Client: The target is a putative phage-related transcriptional factor from Clostridium.

Target sequence: MIKIYISDLLGKYKKNQAWLAQETGIRPASISNFYYEKVKRIELDQLEAIYKAFKQLDKNIKFTDIINIVDNEEKAKD

Starting antibody Fv, numbered sequentially along each chain: VH: QVQLVQSGAEVKKPGASVKVSCKASGYLSIEDDINWMRQAPGQGLEWMGWIEVLFGVTKYADKFQGRVTFTLDTSISTAYMELSRLRSDDTAVYYCARDNSFNTYFRYWGQGTLVTVSS VL: DVVMTQSPLSLPVTLGQPASISCRSSQSLLHSPHKNNLHWYLQKPGQSPQLLIYKVSNRASGVPDRFSGSGSGTDFTLKISRVEAEDVGVYYCMQSHLALDTFGQGTKLEIK

Structure prediction before any mutation:
């Protein structure tokens, strides 16, 4: 399955949804839907903007930190 | 083996700008960052910032924000650092360095470029 | 901003004797997923800096095993078990924990 990790990243860097909306120019409602994983699609330019926002905080950021395939190993982690 | 070759020494007057180039001998990976440092005579290393190869995202140390610009020309595997409104205390050796895409340590360093700012 | 503080700043050593350099960060470098991004560089006289130790304790390729690194969180140490003439230069620690990198002030190692 595909998972969006925006909630995890905001927590990791002690940022909130308002910060992400401001940094990306994405509407707050869309950020909220990404945060609560209530989306069926994400625009490519939204992904790029989100990546660029987190890259400013941590130069180790990769696209797979934002969106990735979740395998059965995640389930076995407790 | 990756080599970084920088442009030659420059002499500038206060108020001018300088643009230092840093050419990689090989391909710049989209997972790489190019970092810039400087070292004033008799002083320690000072980090200036980085530019990522993938999208050209830049981060500048606060001290240089507004005076420094990093750019890339990936077609010739070259990074550039431009410092504007030069002052005499900008006299330094400027280094580029390439970090590892999985880690943020600088494995490959350029030879350094002396920039002298004097009237 | 994370400030890196090295001690000593000047380190005269007799050939064959051990040397130790301390590096302290103003903030913990333990971050989830918990790796200390603390590195050591050596700048020999007239040369560019070269990577010596990465991520606290990993020797870079070609670095002799007389060099070792240790530490965690805020306190880090570089040790040279037996100083040789080729070890002369300035040693820098660097943190790259997040997006802003910082160097320590440097420790100048000299043979006395």
């Amino acid at each position: 399955m595909i998972k969006i990790y925006i909630s995890d990243l905001l927590g990791k860097y002690k940022k909130n949804q308002a910060w992400l909306a401001q940094e990306t120019g994405i509407r707050p409602a869309s950020i909220s839907n990404f945060y609560y994983e209530k989306v069926k699609r994400i625009e490519l330019d939204q992904l790029e903007a989100i990546y660029k926002a987190f890259k400013q905080l941590d130069k180790n950021i990769k696209f797979t930190d934002i969106i990735n395939i979740v395998d059965n190993e995640e389930k076995a982690k407790d | 083996q990756v080599q970084l070759v920088q442009s030659g020494a420059e002499v500038k007057k206060p108020g001018a700008s300088v643009k230092v180039s840093c050419k990689a001998s090989g391909y710049l990976s989209i997972e790489d960052d190019i970092n810039w440092m400087r070292q004033a005579p008799g002083q320690g290393l000072e980090w200036m910032g980085w530019i990522e190869v993938l999208f050209g995202v830049t981060k500048y140390a606060d001290k240089f924000q507004g005076r420094v610009t990093f750019t890339l020309d990936t077609s010739i595997s070259t990074a550039y650092m431009e410092l504007s409104r030069l002052r005499s205390d900008d006299t330094a050796v400027y280094y580029c360095a390439r970090d590892n895409s999985f880690n943020t340590y600088f494995r490959y360093w350029g030879q350094g470029t002396l920039v002298t700012v004097s009237s | 901003d994370v400030v890196m503080t090295q001690s000593p700043l000047s380190l005269p050593v007799t050939l064959g004797q051990p040397a130790s350099i301390s590096c302290r960060s103003s903030q913990s470098l333990l971050h989830s997923p918990h790796k200390n991004n603390l590195h050591w560089y050596l700048q020999k006289p007239g040369q560019s800096p070269q990577l010596l130790i990465y991520k606290v304790s990993n020797r870079a390729s070609g670095v002799p095993d007389r060099f070792s690194g240790s530490g965690s969180g805020t306190d880090f140490t570089l040790k040279i078990s037996r100083v040789e003439a080729e070890d002369v230069g300035v040693y820098y620690c660097m943190q790259s924990h997040l997006a802003l990198d910082t160097f320590g002030q440097g420790t100048k190692l000299e043979i006395k």

Consultant: All structures and binding outcomes here are computed predictions, not experimental measurements.

Client: What does light-chain Ala99Glu do?

Consultant: The mutant ranks far lower than the starting design, which remains the baseline. This CDR-L3 alanine rests against target Leu57, and with glutamate there is no reliable binding pose. A longer, charged side chain probably fits poorly beside that nonpolar residue.

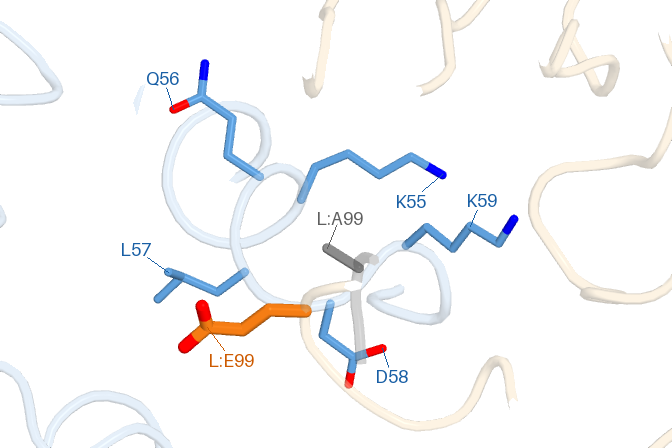
Light-chain Ala99Glu near target Gln56, Leu57 and Asp58, with the old side chain gray, the new one orange and target residues blue. In every panel, a dashed line is a polar contact in that particular model; some don't hold up in repeat predictions, and the text doesn't count them.

Client: And heavy-chain Glu31Tyr?

Consultant: It ranks about the same and is not kept. Neither side chain at this CDR-H1 position holds a steady target contact here, and small packing shifts in CDR-H2 bring no net advantage.

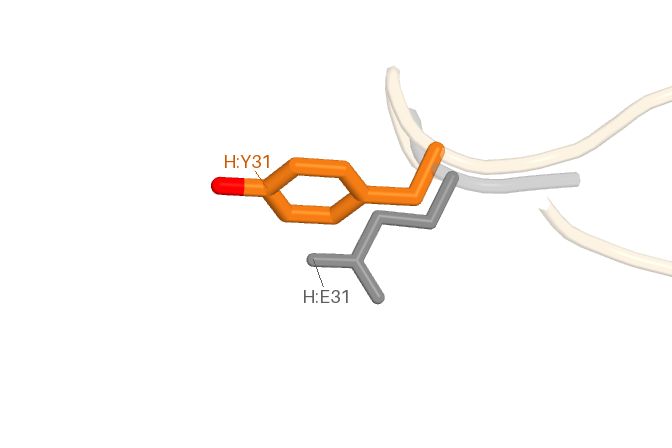
Heavy-chain Glu31Tyr, with no target residue close enough to draw.

Client: What if heavy-chain Glu31Tyr comes with heavy-chain Phe102Tyr?

Consultant: The ranking again hardly moves, so the baseline stands. Heavy-chain Tyr31 still finds no lasting partner. In CDR-H3, Tyr102 lies against target Lys62, which phenylalanine only grazes, and light-chain His34 gains a hydrogen bond to target Asp58. Added contacts alone do not ensure a higher rank.

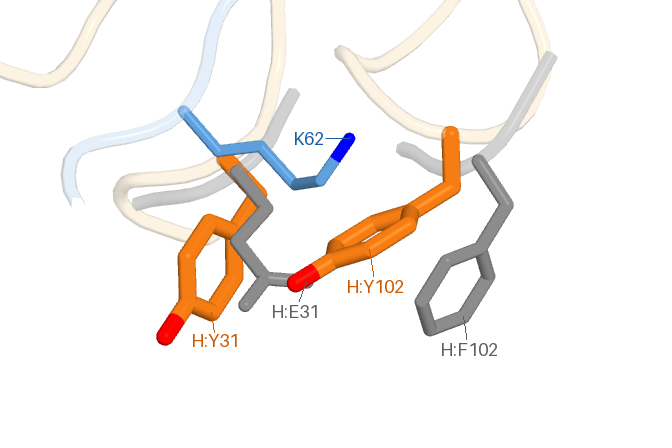
Heavy-chain Glu31Tyr and Phe102Tyr, shown with target Lys62.

Client: How about heavy-chain Asp33Arg with heavy-chain Thr104Pro?

Consultant: This mutant is expected to be a stronger binder and becomes the baseline. In CDR-H1, Asp33 forms a salt bridge with target Lys55. Arginine gives that up, but lies along target Lys59 and hydrogen-bonds to its backbone and to target Asn60. In CDR-H3, Pro104 keeps threonine's packing against target Asn60 but not Lys59.

Nearby, heavy-chain Ser101 gains hydrogen bonds to target Lys55 and the Lys59 backbone, while heavy-chain Asn35 loses its bond to that same Lys59. The new network may outweigh the cost of putting arginine near these positive lysines, though neither substitution can be credited alone.

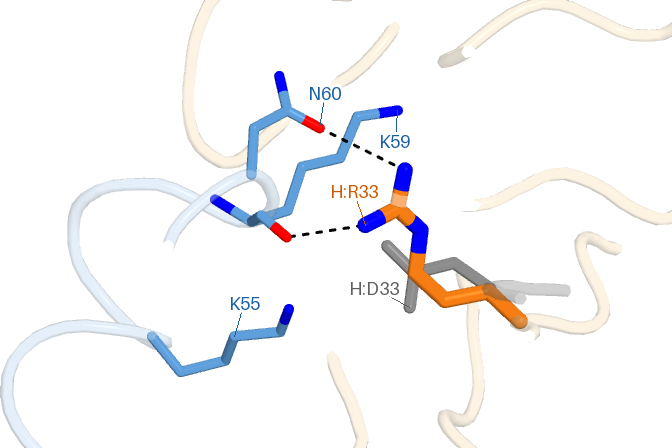
Heavy-chain Asp33Arg beside target Lys55, Lys59 and Asn60.

Client: What happens with heavy-chain Pro104Asp and light-chain Asp101Trp?

Consultant: A much weaker binder is expected, and both are dropped. In the baseline, the proline contacts target Asn60 and the CDR-L3 aspartate forms a salt bridge with target Lys59. The mutant cannot be placed with confidence. Replacing a charge partner with a bulky ring is a plausible cause, but losing proline's rigidity could also matter.

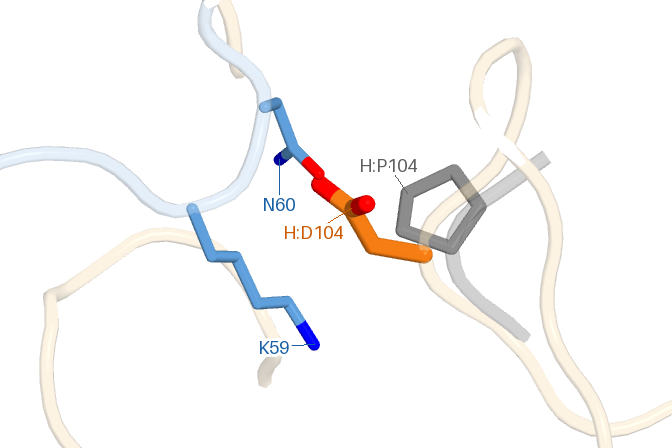
Heavy-chain Pro104Asp overlaid on the baseline pose, with target Lys59 and Asn60.

Client: And heavy-chain Arg33Gly with light-chain Ala99Lys?

Consultant: That pair ranks far below the baseline, with no convincing pose. Glycine cannot reproduce arginine's reach to target Lys59 and Asn60. The light-chain alanine only skims target residues Gln56 to Lys59, where a long, positive lysine may cause crowding or repulsion. Either substitution could be responsible.

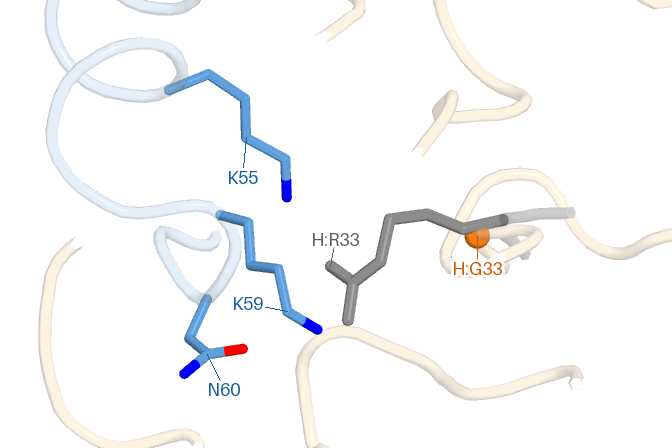
Heavy-chain Arg33Gly with target Lys55, Lys59 and Asn60.

Client: How do heavy-chain Glu52Arg and light-chain Ser96Arg fare together?

Consultant: The mutant is expected to be a far weaker binder, so neither stays. The CDR-H2 glutamate hydrogen-bonds to target Tyr51 and pairs with target Lys55, while the CDR-L3 serine brushes target Lys59 and Asn60. No dependable pose emerges with the arginines, possibly because both bring bulk and positive charge toward lysines.

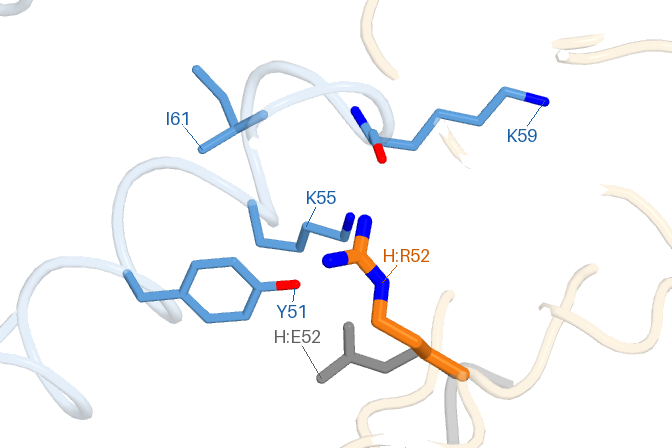
Heavy-chain Glu52Arg overlaid on the baseline pose, with target Tyr51, Lys55, Lys59 and Ile61.

Client: What about heavy-chain Gly56Ser?

Consultant: Its rank is essentially unchanged, and glycine stays. Neither residue at this CDR-H2 position steadily engages the target. Neighboring heavy-chain Val57 gains packing against target Tyr51 and Lys55, while heavy-chain Glu52 loses its packing against that tyrosine. These and other shifts seem to cancel.

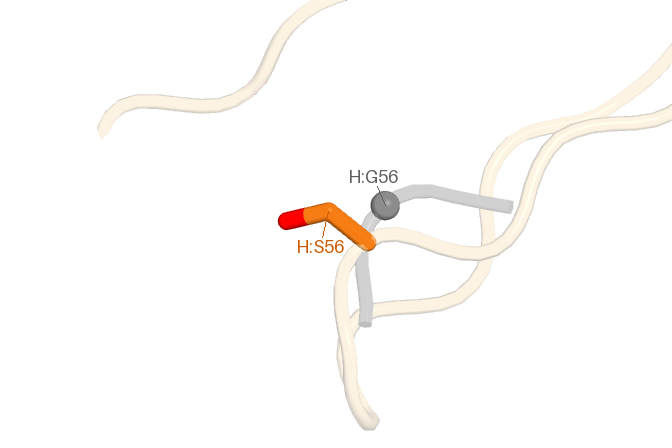
Heavy-chain Gly56Ser, with no target residue near enough to show.

Client: What comes of light-chain Leu98Gly plus light-chain Asp101Ser?

Consultant: They rank far lower and are set aside. In CDR-L3, Leu98 sits against target Asp58 and shares a backbone-to-backbone hydrogen bond with target Lys59, the lysine that light-chain Asp101 pairs with. The mutant has no trustworthy pose. Glycine removes the packing side chain and may loosen the loop, while serine lacks the charge for a salt bridge.

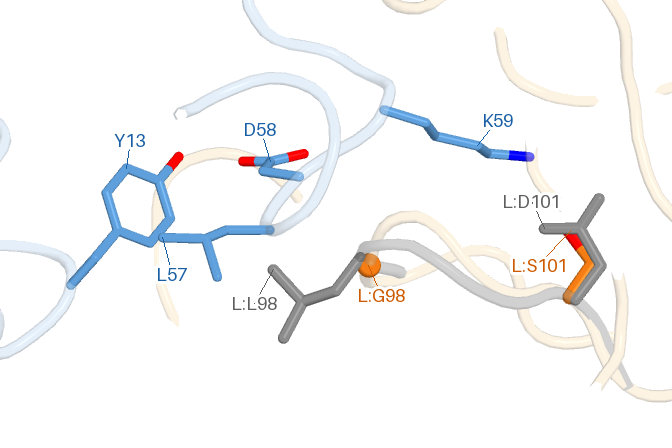
Light-chain Leu98Gly and Asp101Ser overlaid on the baseline pose, with target Tyr13, Leu57, Asp58 and Lys59.

Client: Suppose light-chain Asp101Ser is paired with heavy-chain Glu52Asp?

Consultant: This too is expected to be a much weaker binder than the baseline, and its placement is uncertain. Aspartate keeps glutamate's charge but may be too short to reach target Tyr51 and Lys55, and serine again removes a charge partner of target Lys59. Every mutant replacing light-chain Asp101 falls sharply, which suggests that its salt bridge matters, although none changes it alone.

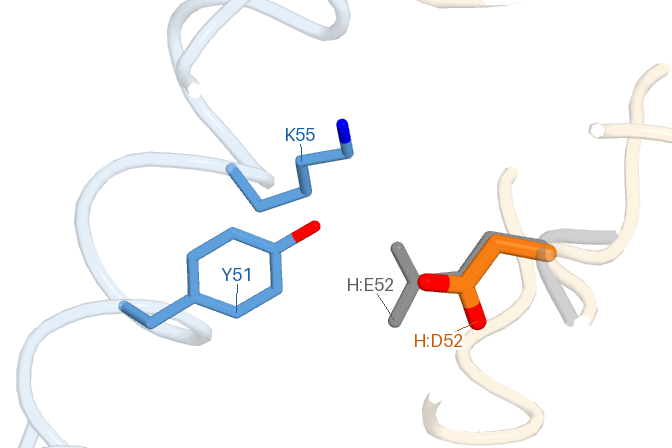
Heavy-chain Glu52Asp overlaid on the baseline pose, with target Tyr51 and Lys55.

Client: What does light-chain His34Asn do?

Consultant: It ranks roughly level with the baseline and is not adopted. The CDR-L1 histidine hydrogen-bonds to target Asp58 and touches target Asn60, whereas asparagine makes no stable contact. Those interactions therefore appear dispensable.

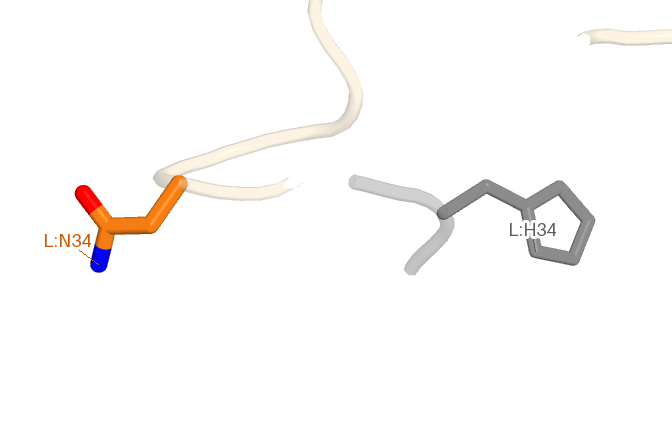
Light-chain His34Asn, with the baseline binder overlaid on the mutant pose and no target residue close enough to draw.

Client: And heavy-chain Glu31Tyr on the current baseline?

Consultant: Here it ranks higher and is carried forward. Where glutamate has no steady contact, tyrosine packs against target Lys62 and hydrogen-bonds to the backbone of target Phe63. Heavy-chain Glu52 and Val57 also regain packing against target Lys55. Since the same substitution is neutral in the starting design, heavy-chain Arg33, Pro104 or both probably position the antibody so that the ring can reach.

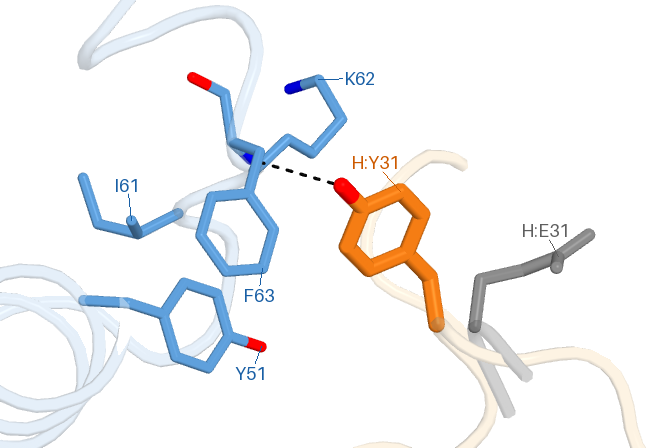
Heavy-chain Glu31Tyr among target Tyr51, Ile61, Lys62 and Phe63.

Client: How about heavy-chain Pro104Met with light-chain Ala99Val?

Consultant: The mutant ranks far lower, leaving the baseline in place. Proline contacts target Asn60 and alanine contacts target Leu57, but their replacements yield no credible pose. Glutamate, lysine and valine at light-chain position 99 all accompany large drops, consistent with limited room, though only glutamate is tested alone. Methionine may also disturb CDR-H3.

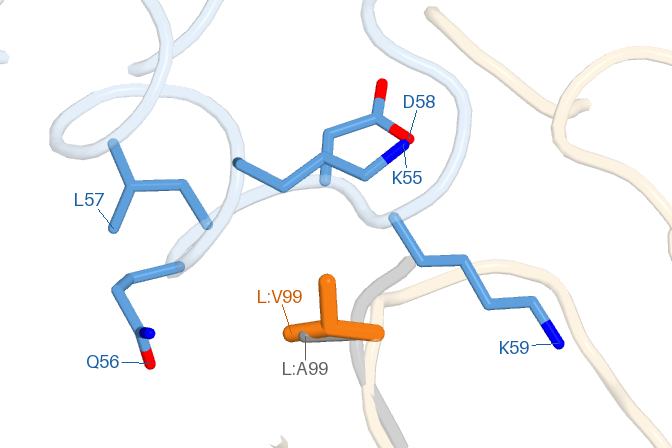
Light-chain Ala99Val overlaid on the baseline pose, with target residues Lys55 through Lys59.

Client: What about heavy-chain Trp50Phe and Phe55Tyr?

Consultant: A far weaker binder is expected, so neither is retained. In CDR-H2, Trp50 lies against target Lys55 and Lys59, and Phe55 nestles among target Glu48, Tyr51, Lys52 and Phe63. Both positions stay aromatic, yet the mutant has no reliable placement. The smaller ring may cover the lysines less well, or the added hydroxyl may not fit its surroundings.

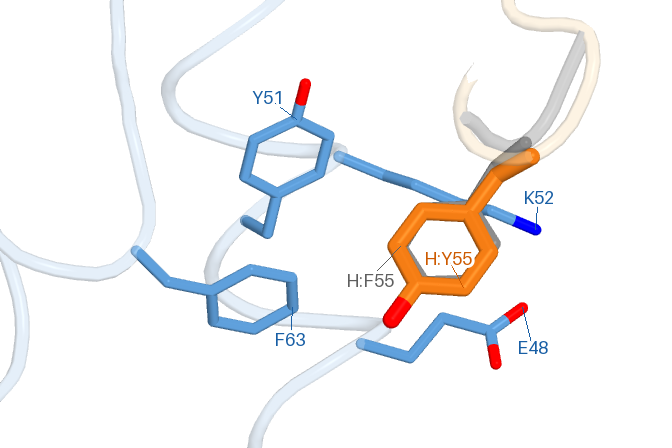
Heavy-chain Phe55Tyr overlaid on the baseline pose, with target Glu48, Tyr51, Lys52 and Phe63.

Client: And heavy-chain Gly56Ser together with heavy-chain Phe102Tyr?

Consultant: This pair ranks higher and becomes the baseline. The serine still has no steady target contact, and the tyrosine rests on target Lys62, as phenylalanine already does. Heavy-chain Tyr31 gains packing against target Tyr51, while heavy-chain Glu52 loses its packing against target Lys55. These contacts do not clearly explain the gain, and neither substitution is isolated on this baseline.

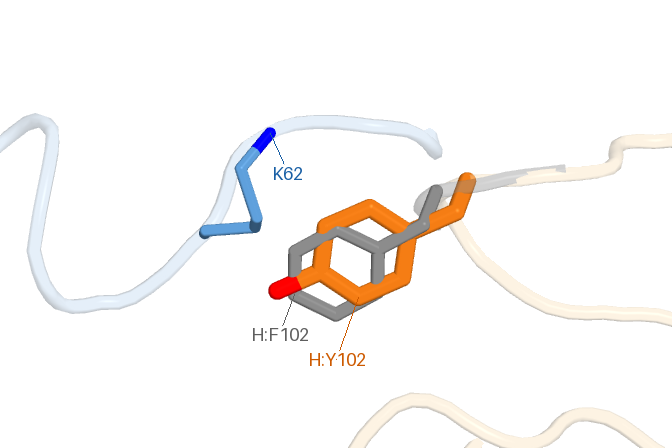
Heavy-chain Phe102Tyr beside target Lys62.

Client: Which design ranks highest overall?

Consultant: That last mutant, which carries heavy-chain Glu31Tyr, Asp33Arg, Gly56Ser, Phe102Tyr and Thr104Pro with an unchanged light chain. It is expected to be a much stronger binder than the starting design, and its modelled interface is moderately confident.

Its sequence: VH: QVQLVQSGAEVKKPGASVKVSCKASGYLSIYDRINWMRQAPGQGLEWMGWIEVLFSVTKYADKFQGRVTFTLDTSISTAYMELSRLRSDDTAVYYCARDNSYNPYFRYWGQGTLVTVSS VL: DVVMTQSPLSLPVTLGQPASISCRSSQSLLHSPHKNNLHWYLQKPGQSPQLLIYKVSNRASGVPDRFSGSGSGTDFTLKISRVEAEDVGVYYCMQSHLALDTFGQGTKLEIK

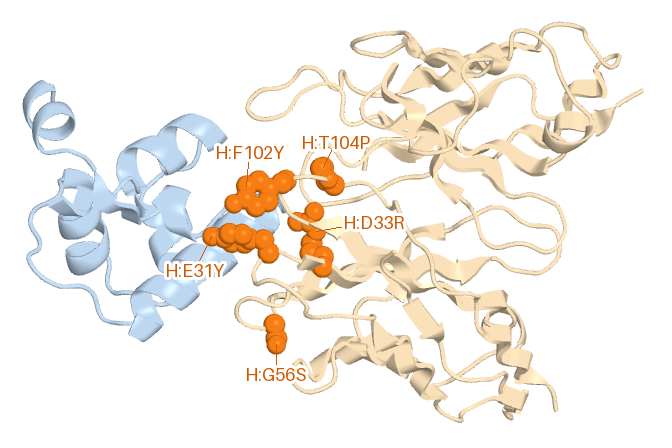
The final complex, with the target pale blue, the binder pale orange and side chains that differ from the start as orange spheres.

Client: So what does this target want from a binder?

Consultant: The predictions favor acidic partners for its lysines: heavy-chain Glu52 for target Lys55, and heavy-chain Asp99 and light-chain Asp101 for target Lys59. They also favor aromatic and nonpolar packing from heavy-chain Trp50, Leu54, Phe55 and Val57 along the target helix bearing Tyr51 and Lys55.

The adjoining target loop suits hydrogen bonds from heavy-chain Arg33, Ser101 and the light-chain Leu98 backbone, with heavy-chain Pro104 against target Asn60. In that setting, heavy-chain Tyr31 reaches the target Phe63 backbone and joins heavy-chain Tyr102 against target Lys62.

The predictions argue for keeping light-chain Ala99 small and uncharged. On the less direct evidence of paired substitutions, they also disfavor removing the charge of light-chain Asp101, reversing or shortening heavy-chain Glu52, reducing contact residues to glycine, and swapping the CDR-H2 aromatics even for close relatives.